The target is a DUF3305 domain-containing protein from Thiotrichales, or possibly one domain of it: MSTHHPETLPQALPIAAILEKRPSISRWADAYWTATGVIVGERSEPNATLLHTSNGIAQYLYPGLTARLHLDECESYYHNLKAPYPSGYIVASLAADGTPTPYHFTLSFDEANSYLQGSAQVYPVPLPPELYCWVEAYVLEHYAPELRKKRRLTDINDKGH

The starting design is a 63-residue minibinder: QFLFYRSAADYLRAMYARYGPSFSPEEKELFALFKRDFIEETDHSILNQEFNAFLRILARRRQ

Folding the sequences together gives this model.
Amino acid sequence: MSTHHPETLPQALPIAAILEKRPSISRWADAYWTATGVIVGERSEPNATLLHTSNGIAQYLYPGLTARLHLDECESYYHNLKAPYPSGYIVASLAADGTPTPYHFTLSFDEANSYLQGSAQVYPVPLPPELYCWVEAYVLEHYAPELRKKRRLTDINDKGH
Amino acid sequence: QFLFYRSAADYLRAMYARYGPSFSPEEKELFALFKRDFIEETDHSILNQEFNAFLRILARRRQ
């Protein structure tokens, strides 16, 4: 019989990405792709499910991604949540014609930047409320600036109010 | 938004340092044109997508 509170905070959440393809005005790219958001939840649609098309703009759903939280990234999560635009980062591989295929999702800015130094494409997206609250709860449980400040008691206490 | 690069100019400088030594004279001219197109870009994801498209164009020309 399981306990009455099985780890109230999951370590991973299923997500799907929403990407849009637009006609390119660039002399370099054939099409312009953006990511408009993510949704939390398990989805059964196949990858690259067309959701809508209008005026040459096509919107696609990419399920099968996972948001994961890691203890060693909590400082990055904390700073992400405090930024003017708290963001998640969709990492995609690019086909020969430039078509992206999302394959990874991270809440860590530093991790996202490491993919940019390779051949991957990275799309920032706003955090939906469910994801924001989840990350916030995780950071509060596992990373607390107050606890770090208490470990450096004398330094923090003497910073001169 | 990305702390590693503060501007399109910084991005383009880093990309030229990484890829530029392998560019032919023609490819350097193409990169100069790319730079003109994107030196004022403020969206790092757009800039990165466009630079990867530039590299794919170079790869096709080399074949």

The site spans a target loop carrying R27 and W28, strand residues including Y32, W33 and Q121, and a helix carrying F109, N113, L116 and Q117. The binder's second and third helices surround target W28, its third helix also lies along the strands, and its N-terminal loop reaches the target helix.

All structures here are predicted, and binding outcomes are computed from them rather than measured. Each variant is made from, and compared with, the best design so far, called the incumbent.

## Variant 1: F4Y and L33V

F4Y in the N-terminal loop and L33V in helix 2 leave predicted affinity about the same. The tyrosine keeps phenylalanine's contact with target N113 but loses Q117, while the shorter valine still reaches target R27 and W28. Both conservative mutations appear tolerated, but the starting design remains the incumbent.

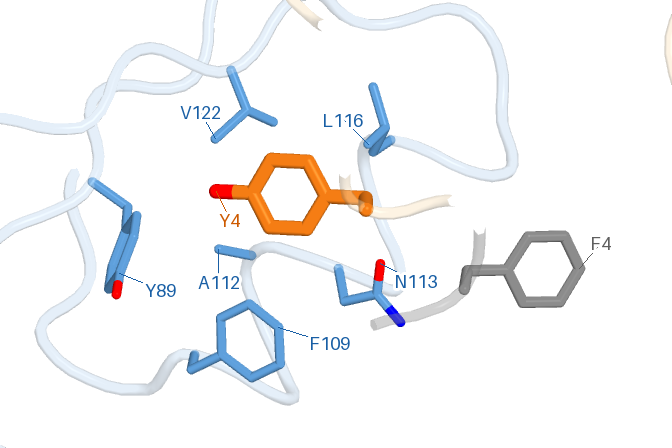
F4Y beside target Y89, F109, N113 and L116, with the old side chain overlaid in gray, the new one in orange and target residues in blue. Dashes in these pictures mark polar contacts in a single prediction; only those that persist from model to model count as bonds in the text.

## Variant 2: S45I and E50H

With S45I and E50H, both in helix 3, predicted affinity rises. Binder S45 hydrogen-bonds to target Q121 and the V122 backbone, whereas isoleucine rests against target Y123 and P124, whose rings suit a nonpolar side chain. Histidine exchanges glutamate's hydrogen bonds to target S26 and the A29 backbone for one to S24, and adds packing against Y32.

The added packing plausibly outweighs the lost contacts, including several made by binder F2, although neither mutation can be credited alone. Both are carried forward.

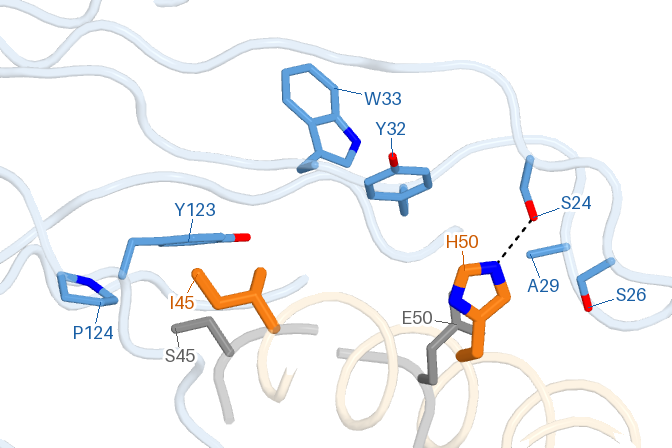
S45I and E50H with target S24, S26, Y32, Y123 and P124.

## Variant 3: L3F and Q49E

Combining L3F in the loop with Q49E in helix 3 makes the modelled interaction much weaker. In the incumbent, L3 nestles among target Y89, F109, L116 and V122, while Q49 lies against target Y32 and W33 and hydrogen-bonds to the W33 backbone. The variant cannot be placed reliably on the target, so the effects of the larger ring and the new charge cannot be separated.

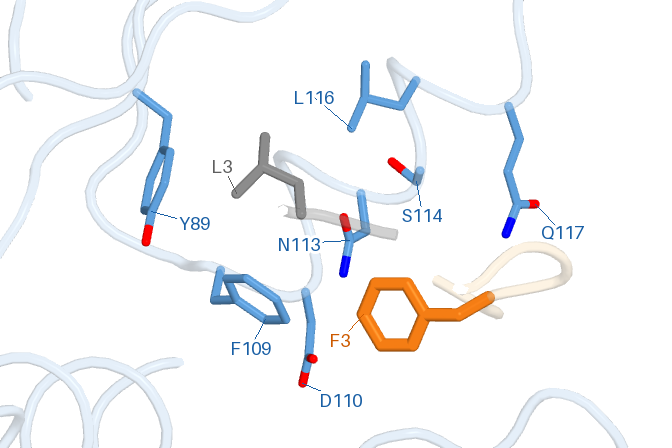
L3F on the incumbent's pose, near target Y89, F109, N113 and L116.

## Variant 4: F38K and R60E

Predicted affinity falls sharply with F38K in helix 2 and R60E in helix 3. Binder F38 normally presses against target W28, while binder R60 has no lasting contact. No dependable complex emerges. Replacing an aromatic neighbor of tryptophan with a charged lysine is the likelier cause, though the charge reversal may contribute.

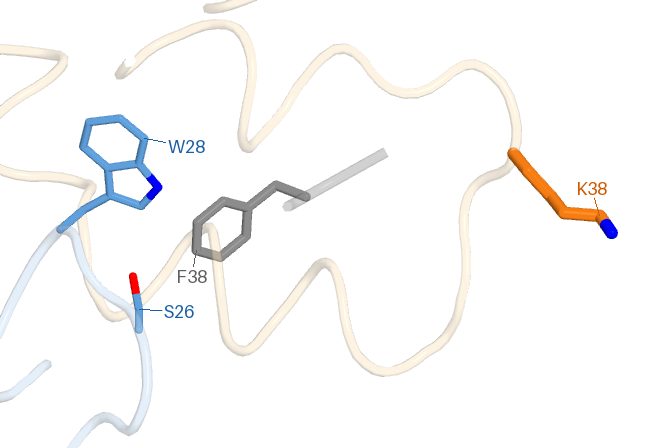
F38K on the incumbent's pose, beside target S26 and W28.

## Variant 5: D37E and H50I

The pairing of D37E in helix 2 and H50I in helix 3 is computed to be strongly unfavorable. Glutamate retains aspartate's hydrogen bond to target W28 but loses its salt bridge to R27. Isoleucine, whose side chain cannot hydrogen-bond, gives up target S24 and Y32 and leans on W28 instead. Either lost polar contact could account for the decline.

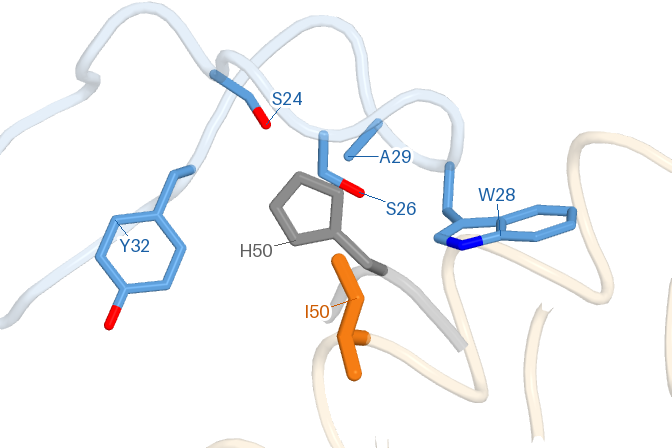
H50I among target S24, S26, W28, A29 and Y32.

## Variant 6: Y5T and F34Y

Y5T in the loop and F34Y in helix 2 give much lower predicted affinity. Binder Y5 has no persistent partner in the incumbent, but F34 sits against target W28. A hydroxyl may be costly to bury there. This remains an inference, since the variant's binding mode is uncertain and Y5T could also alter the loop.

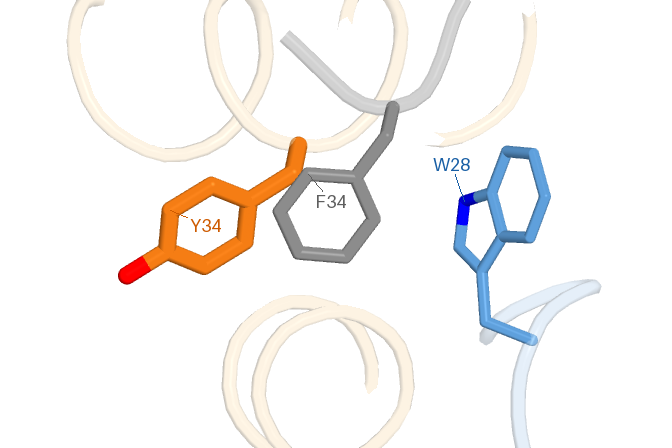
F34Y on the incumbent's pose, next to target W28.

## Variant 7: R6A and L30D

The modelled interaction is essentially unchanged by R6A in the loop and L30D in helix 2. Neither arginine nor alanine at position 6 steadily engages the target, and both leucine and aspartate at position 30 only graze target W28. Such peripheral positions appear to accept large changes in chemistry. Neither mutation is kept.

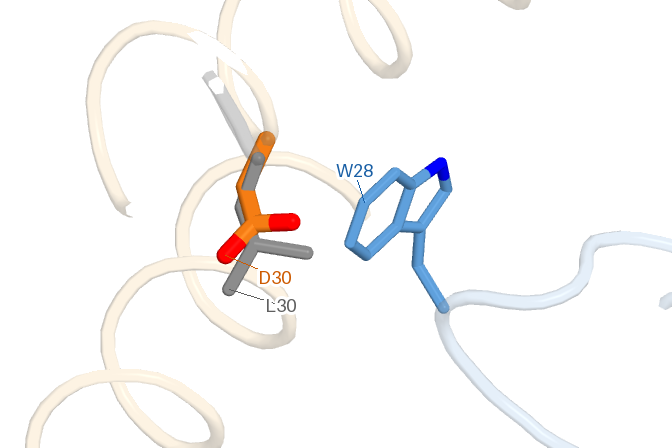
L30D near target W28.

## Variant 8: Q49M

Q49M alone, in helix 3, lowers predicted affinity greatly. Methionine keeps contact with target Y32 but loses both the packing on W33 and the hydrogen bond to its backbone. Binder H50 also loses its bond to target S24, and a new bond from binder N52 to target Q121 apparently fails to compensate. Methionine is close to glutamine in size, which suggests that position 49 needs a polar tip.

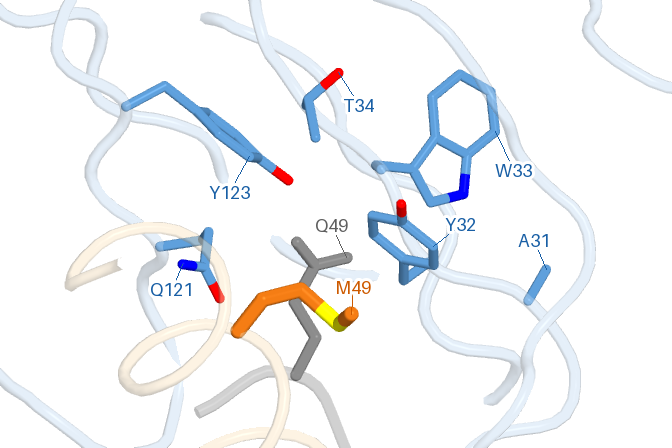
Q49M with target Y32, W33, Q121 and Y123.

## Variant 9: R18K and H44E

The modelled interaction gets stronger with R18K in helix 1 and H44E in helix 3. Position 18 only brushes target Q117 before and after, and position 44 trades a faint contact with target P124 for one with L116. Elsewhere, binder L3 moves from target F109 and V122 to P124, and binder Q49 gains packing against target Q121. These contacts do not clearly explain the gain. Both mutations join the incumbent.

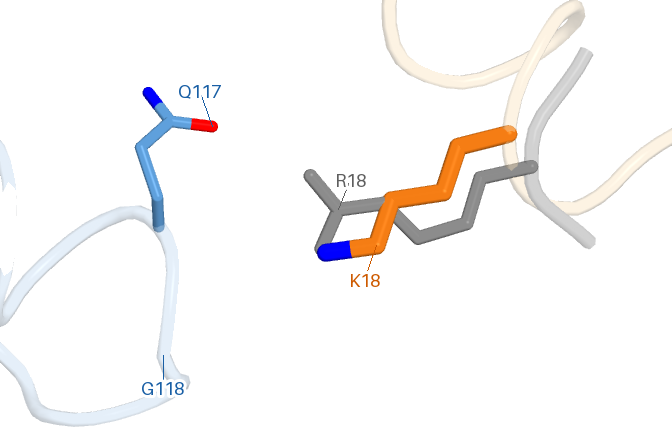
R18K beside target Q117 and G118.

## Variant 10: N52Y

Predicted affinity is far lower after N52Y in helix 3. The asparagine makes only glancing contact with target L94 and Q121, and the tyrosine variant has no well-defined placement. The large ring may not fit, so a light contact need not mean spare room.

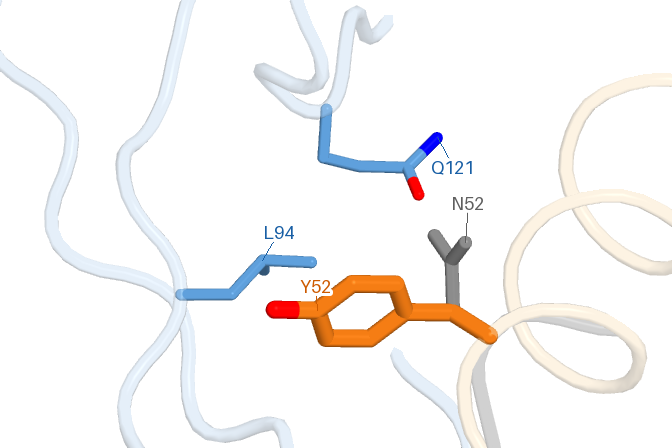
N52Y on the incumbent's pose, near target L94 and Q121.

## Variant 11: F54I

F54I in helix 3 is computed to be highly unfavorable. The phenylalanine lies against target W28, and with isoleucine the model no longer settles on a complex. Hydrophobicity alone seems insufficient: a shorter, branched side chain probably cannot match the ring's reach and flat surface.

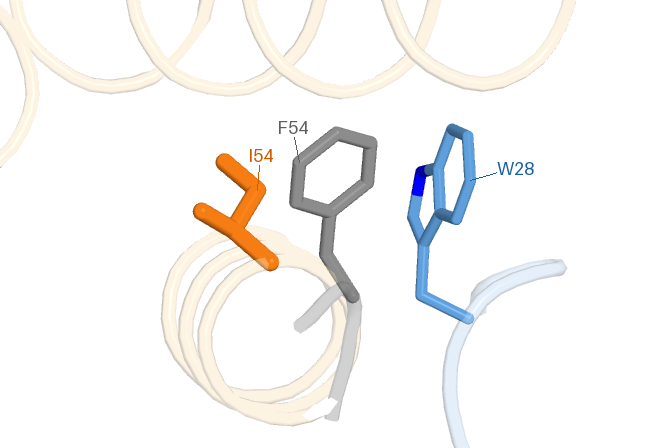
F54I on the incumbent's pose, beside target W28.

## Variant 12: K18F

With K18F in helix 1, predicted affinity falls. Lysine's slight contact with target Q117 disappears, and phenylalanine finds no steady partner. The contact change is too small to explain much, but a flexible polar residue may suit this edge better than a ring with nothing on the target to cover.

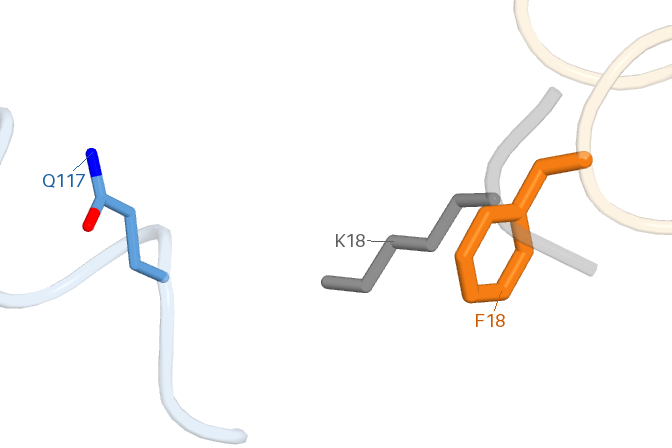
K18F near target Q117.

## Variant 13: Q49E

Q49E, now on its own, gives higher predicted affinity. Glutamate preserves glutamine's hydrogen bond to the target W33 backbone and its packing against W33 and Y123. It adds contact with target Y32 and hydrogen bonds to Q121 and Y123. A carboxylate accepts hydrogen bonds through both oxygens, which probably suits this cluster of donors, and the mutation is carried forward.

The result casts suspicion on L3F in variant 3, although the incumbent has since changed at positions 18 and 44.

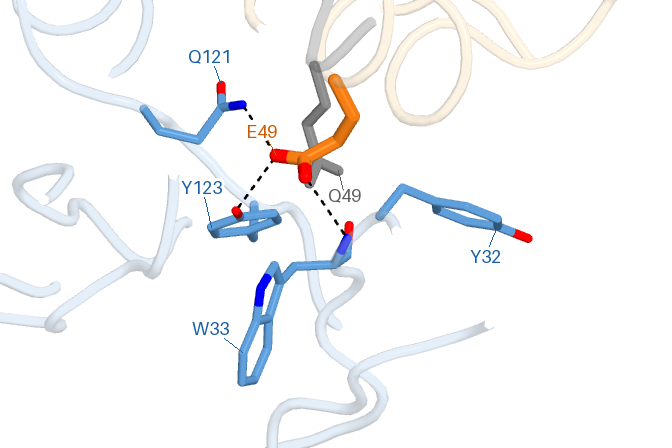
Q49E among target Y32, W33, Q121 and Y123.

## Variant 14: F34M and I57Y

F34M in helix 2 and I57Y in helix 3 weaken the modelled interaction severely. Both positions touch target W28 before and after, so the contacts do not account for the loss. The fit around the tryptophan may be poorer, through either mutation or both.

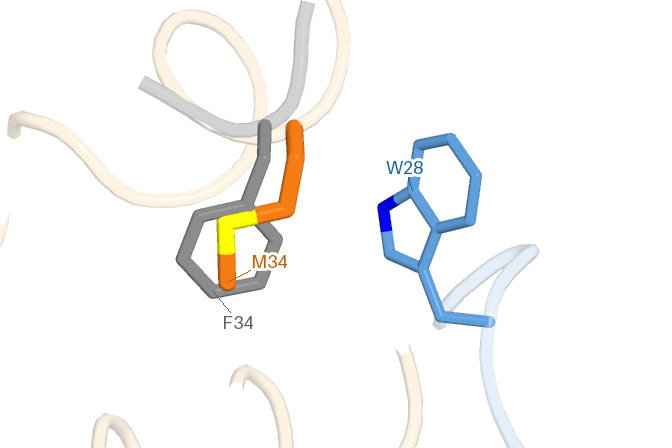
F34M next to target W28.

## Variant 15: F34R

Predicted affinity drops steeply with F34R in helix 2. A charged, flexible side chain replaces the ring lying against target W28, and no reliable arrangement is found. This single mutation shows that position 34 is sensitive in the model. Together with the tyrosine and methionine variants, it suggests a preference for a nonpolar aromatic ring.

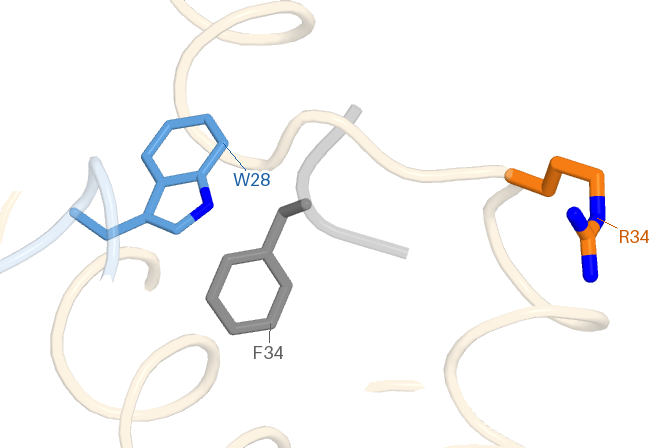
F34R on the incumbent's pose, beside target W28.

## Variant 16: E44F and I46V

Together, E44F and I46V in helix 3 are computed to be very unfavorable. Binder E44 has no steady contact in the incumbent, whereas I46 rests on target Y32. Valine may fall short of that ring, or phenylalanine may disturb its surroundings, but the variant's placement is too uncertain to decide.

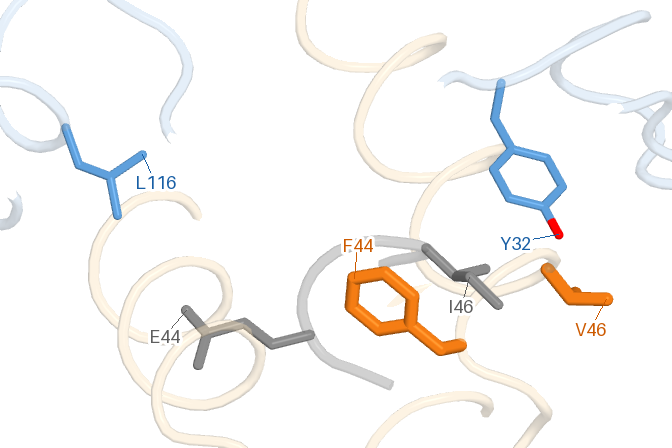
E44F and I46V on the incumbent's pose, with target Y32 and L116.

## Variant 17: D37E

D37E by itself, in helix 2, leaves predicted affinity much lower. Aspartate forms a salt bridge with target R27 and a hydrogen bond to W28, while the glutamate variant yields no trustworthy complex. The charge is unchanged, so the extra methylene probably misplaces the carboxylate, consistent with the salt bridge lost in variant 5.

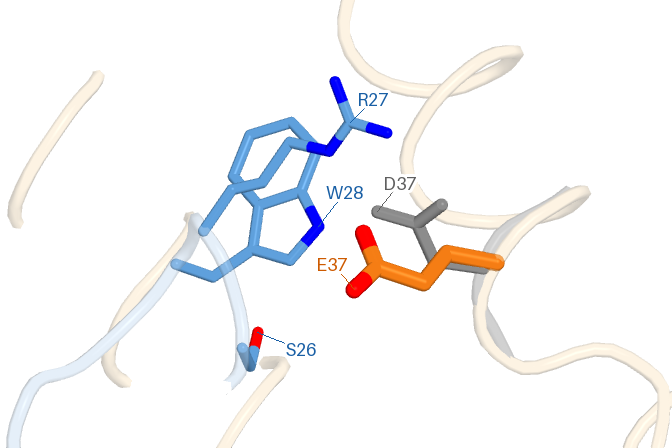
D37E on the incumbent's pose, near target S26, R27 and W28.

## Variant 18: L3F and H50E

The modelled interaction gets far weaker with L3F in the loop and H50E in helix 3. Phenylalanine keeps leucine's contact with target P124, but the restored glutamate bonds to target S26 in place of histidine's contacts with S24 and Y32. The binder shifts, and its E49 no longer packs against target Y123. Losing histidine is a plausible cause, although L3F also occurs in variant 3 and may share responsibility.

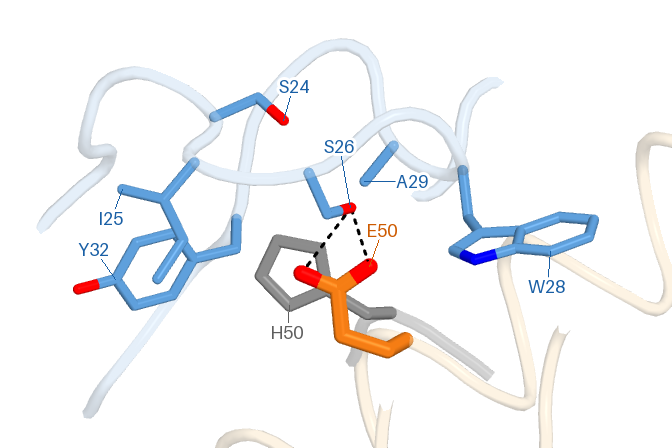
H50E with target S24, S26, W28, A29 and Y32.

## The final design

The best design overall is variant 13, which carries R18K, H44E, S45I, Q49E and E50H. Its interface is confidently modelled, and its predicted affinity is much higher than that of the starting design.

Its sequence is: QFLFYRSAADYLRAMYAKYGPSFSPEEKELFALFKRDFIEETDEIILNEHFNAFLRILARRRQ

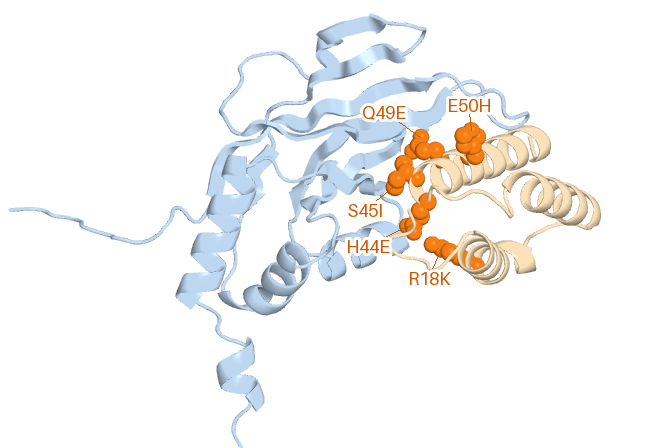
The final complex, with the target in pale blue, the binder in pale orange and side chains that differ from the start as orange spheres.

## What the target wants from a binder

The predictions favor a closely fitted nonpolar pocket around target W28, built from binder L33, F34, F38, F54 and I57. Single mutations support phenylalanine at positions 34 and 54, while the evidence at 38 and 57 comes from pairs. Beside this pocket, position 37 is best served by a short aspartate that engages both target R27 and W28.

Along helix 3, the models favor glutamate at 49 for hydrogen bonds to target W33, Q121 and Y123. Around it, I45 covers target Y123 and P124, I46 meets target Y32, and H50 links target S24 and Y32, though none of these three is tested alone. In the final model, binder F4 fills the largely hydrophobic patch around target Y89, F109, L116 and V122. At the edge, lysine is preferred to phenylalanine at binder position 18.

The predictions argue against putting charge into the core of the tryptophan pocket, replacing its rings, lengthening binder D37, removing the polar tip at 49 or placing a bulky ring at 52. Binder positions 6 and 30 appear more forgiving, as do conservative mutations at 4 and 33.